A tryptophan on a loop of the target, the C-deglycosylation enzyme beta subunit from Actinomycetes, sat at the centre of the site covered by this 115-residue nanobody. All structures and binding effects described here were computed, and none is an experimental finding.

Target: MFRERIIVDDSLAVTPDGYELAVRLPWYRALPVSAIEQLEVTLDGARAPDDAITFEVNGRARTLAEARGDWDDVWYVLDDALVRVAAPAPGPAGGTHELQVVLGVRIPYLPVAGKPLLMTERCTKTMPAKETAA

Starting nanobody: EVQLVESGGGLVQTGDSLRLSCAASGSISSYFELAWFRQAPGKQRELVARVFNDGTTQYADFAKVRFTISRDTAKQTVYLQMSSLRPEDTAVYYCAVRDEFRPYWGQGTQVTVSS

In silico complex, binder last:
Amino acid sequence: MFRERIIVDDSLAVTPDGYELAVRLPWYRALPVSAIEQLEVTLDGARAPDDAITFEVNGRARTLAEARGDWDDVWYVLDDALVRVAAPAPGPAGGTHELQVVLGVRIPYLPVAGKPLLMTERCTKTMPAKETAA
Amino acid sequence: EVQLVESGGGLVQTGDSLRLSCAASGSISSYFELAWFRQAPGKQRELVARVFNDGTTQYADFAKVRFTISRDTAKQTVYLQMSSLRPEDTAVYYCAVRDEFRPYWGQGTQVTVSS
């Protein structure tokens, strides 16, 4: 149930450098941005390289490597994260495409053997690609 | 509130080793994660290494071979052993700990690596 909201419906859009989508935290409480251990994006079977992904909440874009050190920032459950991918865009706008996101997050208040529990969830949706405003 | 005091920074030459220490005012076993961060002028603070309460460690890619995080729970101290230092390691190094609610930060210690 929570995993279905990872991908925000109809959020896939073409950008000059690739594509973007909106992602939501699949949890019932806010988590620190540094809780993100894994964020994978696959478009039409093509998995984006980790270094092609940026993640934006609270008006600040960051790479996955930078997010690990971002101990002071928080991702709220009702906030869309803007995920931008510098990789081959989908075909012409208007077609339908398959998005898959794998999101692994640590839950700081649920320790298991002295380490926060790692929760990994997968979401797959199909949707059209739209063009972003310039 | 825990207080963290870093020490051991200074001016060193390329290729040198240096050990940073972080003395905590309370029990470091009360925290789920202990970490070292660094911040170079004009850059964002970045994670160097962290250790979980079970002893498991993780390192940034630049640190994996050259740096070692450790702790001494009897002395309430966290260490960062740095070797093969390079000019790009020049930064203020911060000790940090976190419980389930928030991080706690030290004041930082300067490391400067000259050619």

Numbering runs sequentially along each chain and follows no antibody scheme. The tryptophan, target Trp71, was surrounded by binder Glu33 and Ala35 of CDR1, Ala96, Arg98 and Pro103 of CDR3, and framework Phe37 and Trp105. Binder Arg45 and Arg50 formed salt bridges with target Asp72 and Glu37, respectively, while CDR2 lay along the target loop from Gly114 to Pro116. This design served as the first lead.

## Variant 1: positions 52 and 54

In CDR2, phenylalanine 52 was mutated to leucine and aspartate 54 to tryptophan. Both had rested against target Lys115, and the phenylalanine also against Pro116. The predicted effect on affinity was detrimental, and the pair was dropped. No reliable pose emerged, so neither the lost ring nor the bulky replacement for an acid could be singled out.

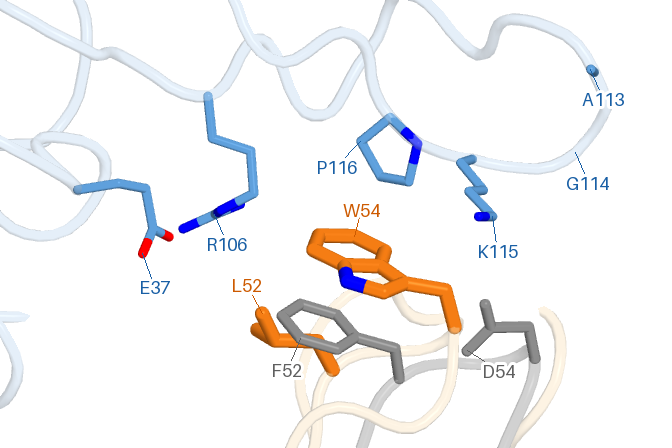
Phenylalanine 52 to leucine and aspartate 54 to tryptophan, with old side chains gray, new ones orange, and target residues, including Lys115 and Pro116, blue. Each close-up shows one of several predicted models, with close polar atoms joined by dashes; the discussion ignores those that don't recur across predictions.

## Variant 2: position 103

Proline 103, a CDR3 contact of target Trp71, was changed to tyrosine. Carrying this mutation, the binder was severely impaired in predicted binding relative to the current lead. The complex could not be modelled with confidence. A large ring may have crowded the tryptophan, or the loop may have needed proline's rigidity.

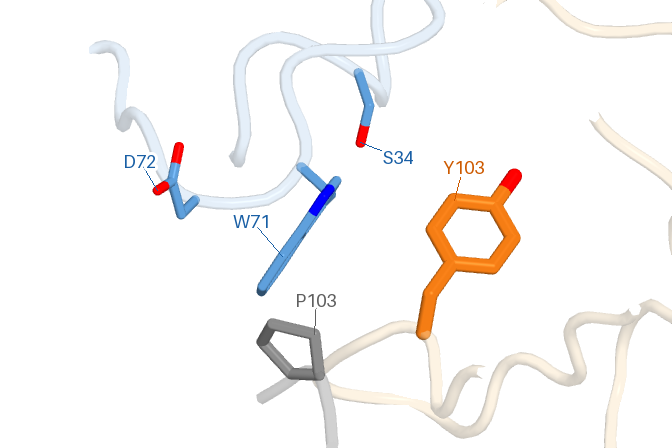
Proline 103 to tyrosine, with target Ser34, Trp71 and Asp72.

## Variant 3: position 97

Valine 97 to arginine altered a CDR3 residue that only grazed target Trp71. Our model suggested that this enhanced recognition of the target, and the variant became the current lead. The arginine was just as peripheral. Binder Thr56 lost its packing against target Lys115, and binder Arg98 and Trp105 lost hydrogen bonds to the target's Trp71 backbone and Asp72, respectively. The contacts did not explain the gain.

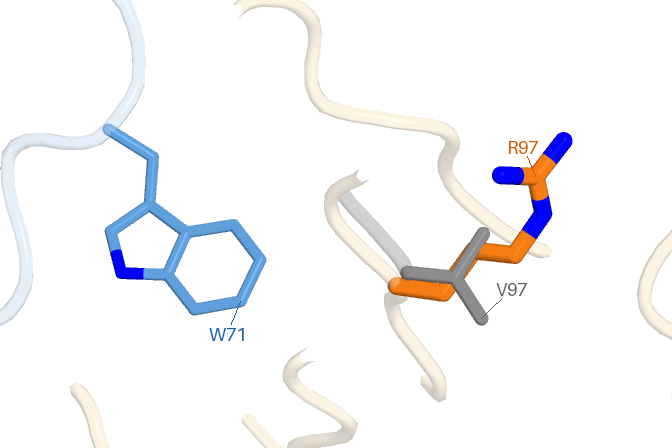
Valine 97 to arginine, with target Trp71.

## Variant 4: position 33

Glutamate 33, which lay against target Trp71 from CDR1, was mutated to methionine. The bottom line was poorer predicted binding, and the glutamate stayed. Methionine kept the tryptophan contact, and binder Phe32 gained packing with target Ala35, Arg106 and Pro108. However, binder Phe52 and Asn53 lost theirs along target Gly114 to Pro116, suggesting a shift at the expense of CDR2.

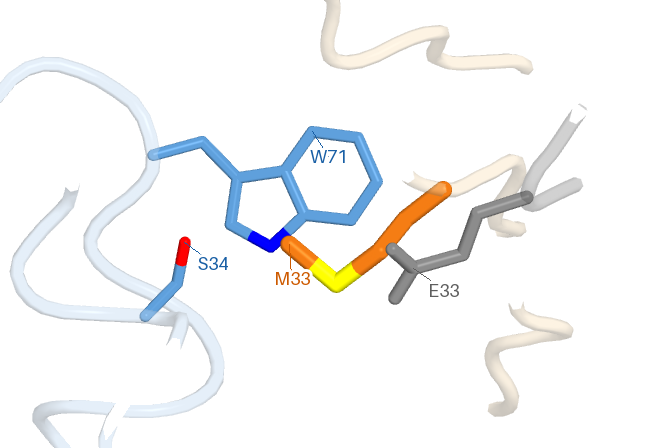
Glutamate 33 to methionine, with target Ser34 and Trp71.

## Variant 5: positions 34 and 56

Leucine 34 to valine in CDR1 came with threonine 56 to valine in CDR2. The leucine had no persistent target contact, whereas the threonine hydrogen-bonded to target Lys115. The expected effect on affinity was unfavourable, and neither was kept. Binder Val34 only brushed target Trp71, and Val56, lacking a hydroxyl, scarcely reached the lysine. The missing bond may have contributed, but its effect was not isolated.

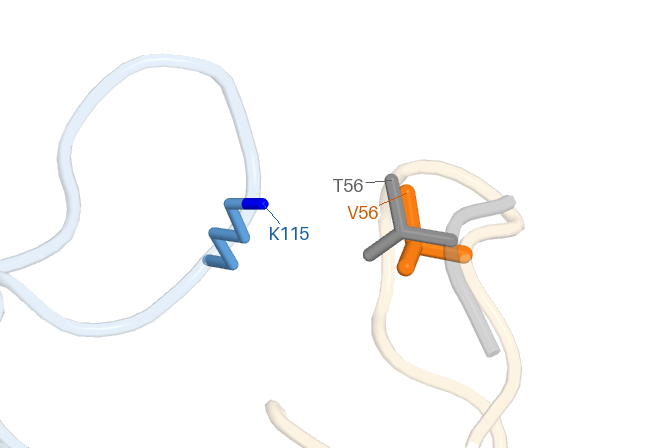
Threonine 56 to valine, with target Lys115.

## Variant 6: positions 31 and 35

CDR1 received tyrosine 31 to phenylalanine and alanine 35 to leucine. The tyrosine had no regular partner on the target, while the alanine sat against target Trp71. With both mutations, modelled binding fell far below that of the current lead. There was no dependable pose, though leucine plausibly took up room that the tryptophan needed.

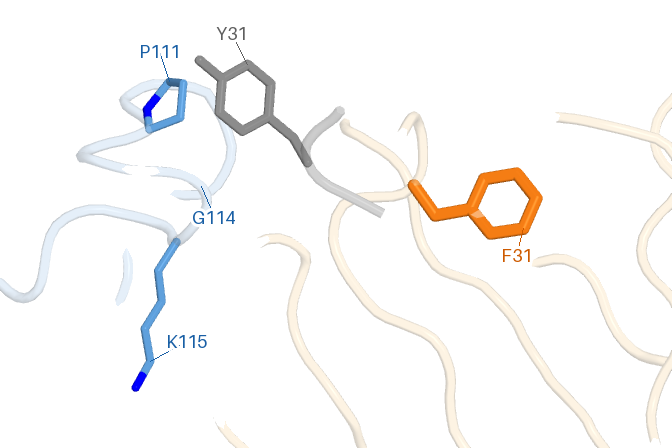
Tyrosine 31 to phenylalanine, laid onto the earlier design's pose, with target Pro111, Gly114 and Lys115.

## Variant 7: positions 30 and 57

Serine 30 to arginine in CDR1 was paired with threonine 57 to alanine in CDR2. Neither original residue had consistently touched the target. The model pointed to better recognition, and both mutations entered the current lead. The new residues made no lasting contact either, and binder Thr56 lost its hydrogen bond to target Lys115. The gain went unexplained, but that bond appeared dispensable.

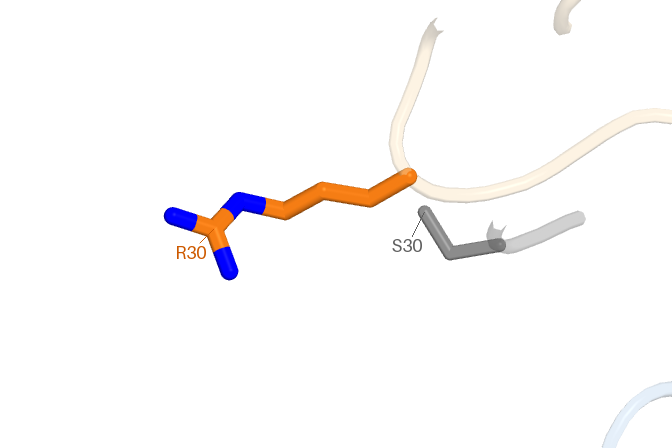
Serine 30 to arginine, with the old binder laid onto the new pose and no target residue close enough to draw.

## Variant 8: position 97

Arginine 97, still at the fringe of target Trp71, was returned to valine. The net result was weaker computed binding, so the arginine was retained. Valine was equally marginal, but binder Tyr31 lost contact with target Pro111, binder Phe101 with target Tyr109, and binder Gln58 its hydrogen bond to target Glu37. Preferred in both comparisons, arginine may have acted indirectly through the shape of the binder's loops.

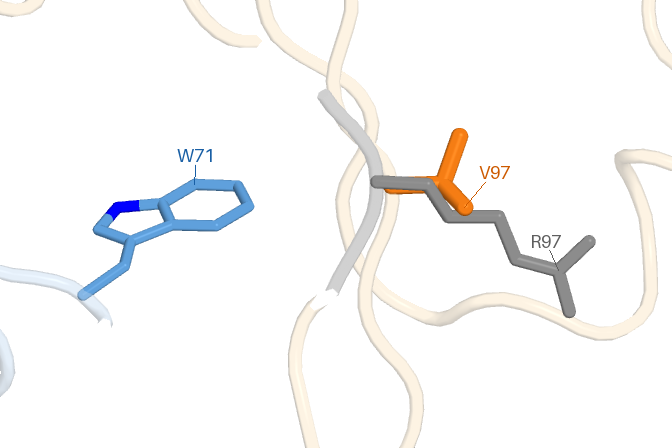
Arginine 97 to valine, with target Trp71.

## Variant 9: positions 31 and 34

Tyrosine 31 to phenylalanine was combined with leucine 34 to serine in CDR1. By now the tyrosine lay against target Pro111, Lys115 and Pro116, while the leucine still had no stable contact. The computed effect on affinity was beneficial, and this became the current lead.

Binder Phe31 held no steady contact, and binder Ser34 only skimmed target Trp71. Binder Phe32 gained packing with target Pro108 and Pro116, as did binder Leu47 with target Gly69. This may have outweighed the contacts lost by binder Gln58, Phe101 and Trp105 with target Glu37, Tyr109 and Trp71, respectively. Neither mutation could be credited alone, but tolerance of Phe31 here made Leu35 the likelier problem in variant 6.

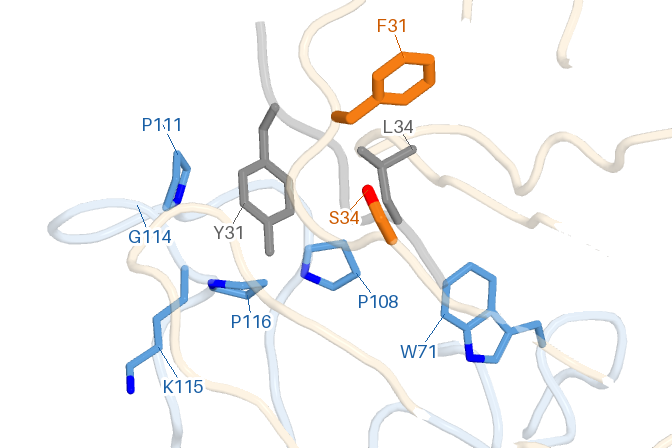
Tyrosine 31 to phenylalanine and leucine 34 to serine, with target Trp71, Pro108, Pro111, Lys115 and Pro116.

## Variant 10: positions 34 and 50

Binder serine 34, at the edge of target Trp71, was mutated to glycine, and arginine 50 in CDR2 to threonine. The arginine had formed a salt bridge with target Glu37 while lying near the like charge of target Arg68. So altered, the binder was predicted to bind much less well than the current lead.

Both new residues only grazed Trp71. Binder Phe101 gained contact with target Pro32, but binder Phe32 left both its target prolines and binder Asp54 lost a salt bridge to target Lys115. Losing the Glu37 pairing was a likely cost, although glycine could also have loosened CDR1.

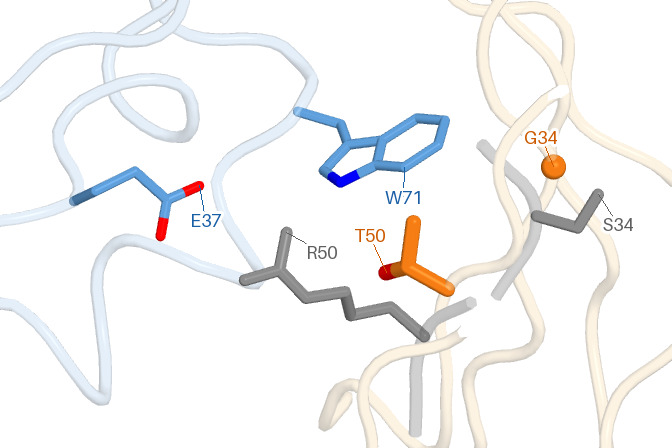
Arginine 50 to threonine and serine 34 to glycine, with target Glu37 and Trp71.

## Variant 11: position 33

Glutamate 33 to methionine was tried on the current lead, where the glutamate still adjoined target Trp71. Our model suggested that it greatly hindered recognition. Methionine packed against target Ser34 and Trp71, and binder Phe32 traded target Pro116 for Pro32. Binder Arg45 and Arg50 lost their salt bridges, with Arg50 instead hydrogen-bonding to the target backbone at Ser34 and Arg68. In both backgrounds, methionine seemed to fit locally while unsettling contacts elsewhere.

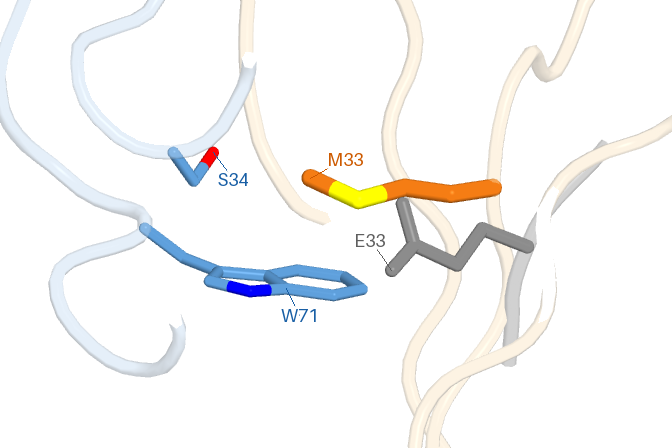
Glutamate 33 to methionine, beside target Ser34 and Trp71.

## Variant 12: positions 32 and 52

Phenylalanine 32 to tyrosine in CDR1 accompanied phenylalanine 52 to asparagine in CDR2. The first ring had touched target Pro108 and Pro116, the second target Arg106, Lys115 and Pro116. The upshot was far poorer predicted binding.

Tyrosine kept only Pro108, and asparagine only Pro116. Target Arg106 gained a salt bridge with binder Glu33 but lay near the like charges of binder Arg50 and Arg98. Binder Asn53 lost its backbone hydrogen bond to target Gly114, and binder Leu47 left target Arg68 and Gly69. Together with variant 1, this suggested that a ring at 52 suited the nonpolar surfaces of the target's proline and lysine.

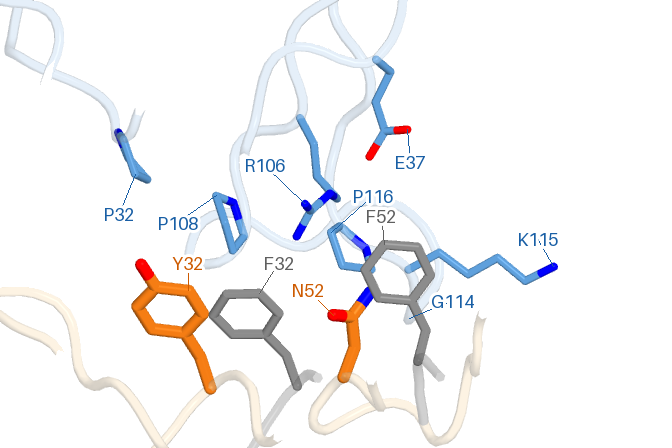
Phenylalanine 52 to asparagine and phenylalanine 32 to tyrosine, with target Arg106, Pro108, Lys115 and Pro116.

## Variant 13: positions 58 and 98

Glutamine 58 in CDR2 was mutated to tyrosine, and arginine 98 in CDR3 to tryptophan. The glutamine had touched target Arg68, while the arginine had hydrogen-bonded to target Ser34 and lain against Trp71. The modelled effect on affinity was strongly detrimental. No trustworthy pose was found. Arginine can offer an aromatic ring a positive charge while donating hydrogen bonds, a combination that may have been missed.

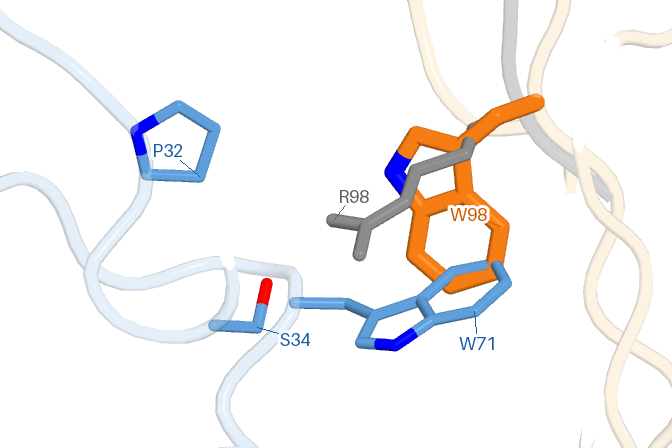
Arginine 98 to tryptophan, laid onto the earlier design's pose, with target Pro32, Ser34 and Trp71.

## Variant 14: positions 33 and 52

Glutamate 33 to serine changed a CDR1 contact of target Trp71, and phenylalanine 52 to proline changed the CDR2 partner of target Arg106, Lys115 and Pro116. Bearing both, the binder was expected to bind far more weakly than the current lead. Its placement was too uncertain to read. Smaller side chains probably covered less of the target, and proline may have distorted CDR2.

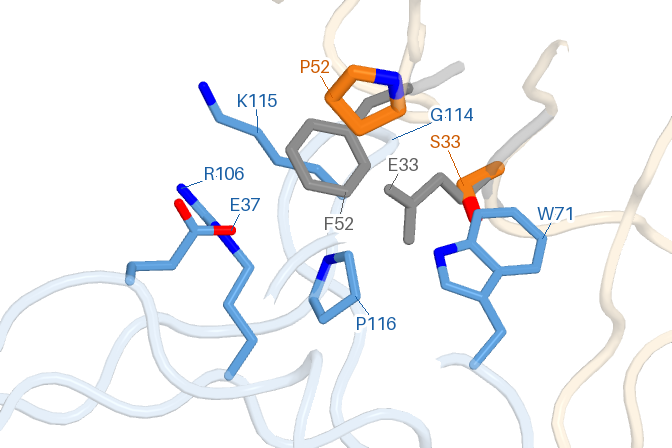
Phenylalanine 52 to proline and glutamate 33 to serine, laid onto the earlier design's pose, with target Trp71, Arg106, Lys115 and Pro116.

## Variant 15: positions 33 and 98

Glutamate 33 to valine was joined by arginine 98 to leucine. Both original residues had flanked target Trp71, with the arginine also bonding to target Ser34. The model indicated sharply reduced recognition and gave no convincing pose. Hydrophobic side chains seemed a poor substitute for this charged pair, even beside a tryptophan.

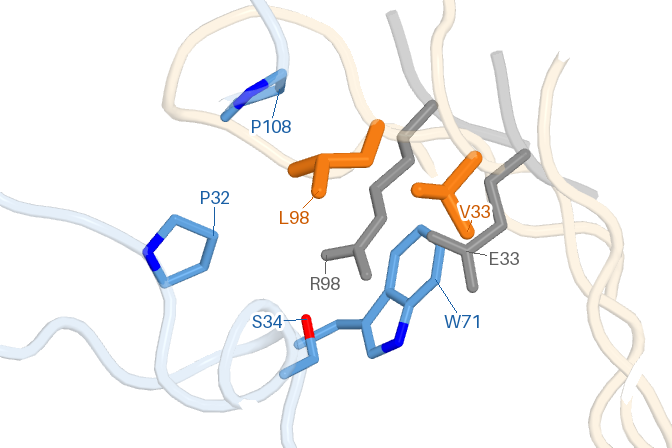
Arginine 98 to leucine and glutamate 33 to valine, with target Pro32, Ser34, Trp71 and Pro108.

## Variant 16: position 58

Glutamine 58, the CDR2 residue against target Arg68, was mutated to lysine. On balance, predicted binding was essentially unaffected, and the current lead stood. Lysine sat near the like charge of target Arg106 without evident penalty, suggesting some latitude at this position.

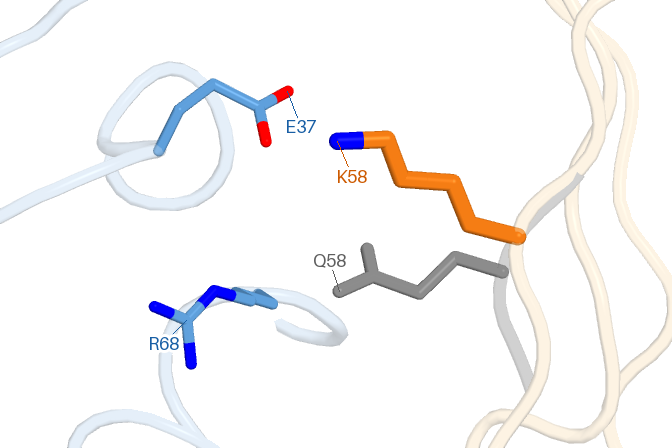
Glutamine 58 to lysine, with target Glu37 and Arg68.

## The resulting design

Variant 9 was the best overall: EVQLVESGGGLVQTGDSLRLSCAASGSISRFFESAWFRQAPGKQRELVARVFNDGTAQYADFAKVRFTISRDTAKQTVYLQMSSLRPEDTAVYYCARRDEFRPYWGQGTQVTVSS

It carried serine 30 to arginine, tyrosine 31 to phenylalanine, leucine 34 to serine, threonine 57 to alanine and valine 97 to arginine. Its predicted binding was far better than that of the starting design, and its interface was modelled with moderate confidence.

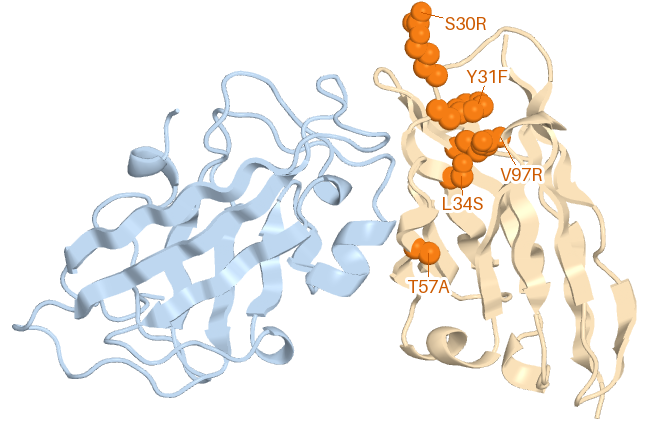
The final complex, with the target pale blue, the binder pale orange and side chains that differ from the start as orange spheres.

## What the predictions favoured

The predictions favoured enclosing target Trp71 with the binder's charged Glu33 and Arg98, compact Ala35, Ala96 and Pro103, and aromatic Phe37. Around that centre, binder Arg45, Arg50 and Asp54 supplied opposite charges for target Asp72, Glu37 and Lys115, respectively. The rings of binder Phe32 and Phe52 covered the target's proline-rich loop, and the backbone of binder Asn53 bonded to target Gly114.

Gains came from positions with little direct contact in the final model, and only binder Arg97 was shown to help on its own. Methionine at binder position 33 and tyrosine at 103 were the clearest things to avoid. On the less certain evidence of paired mutations, the predictions also argued against adding bulk at 35, removing the ring at 52, or giving up the arginine at 50 or 98.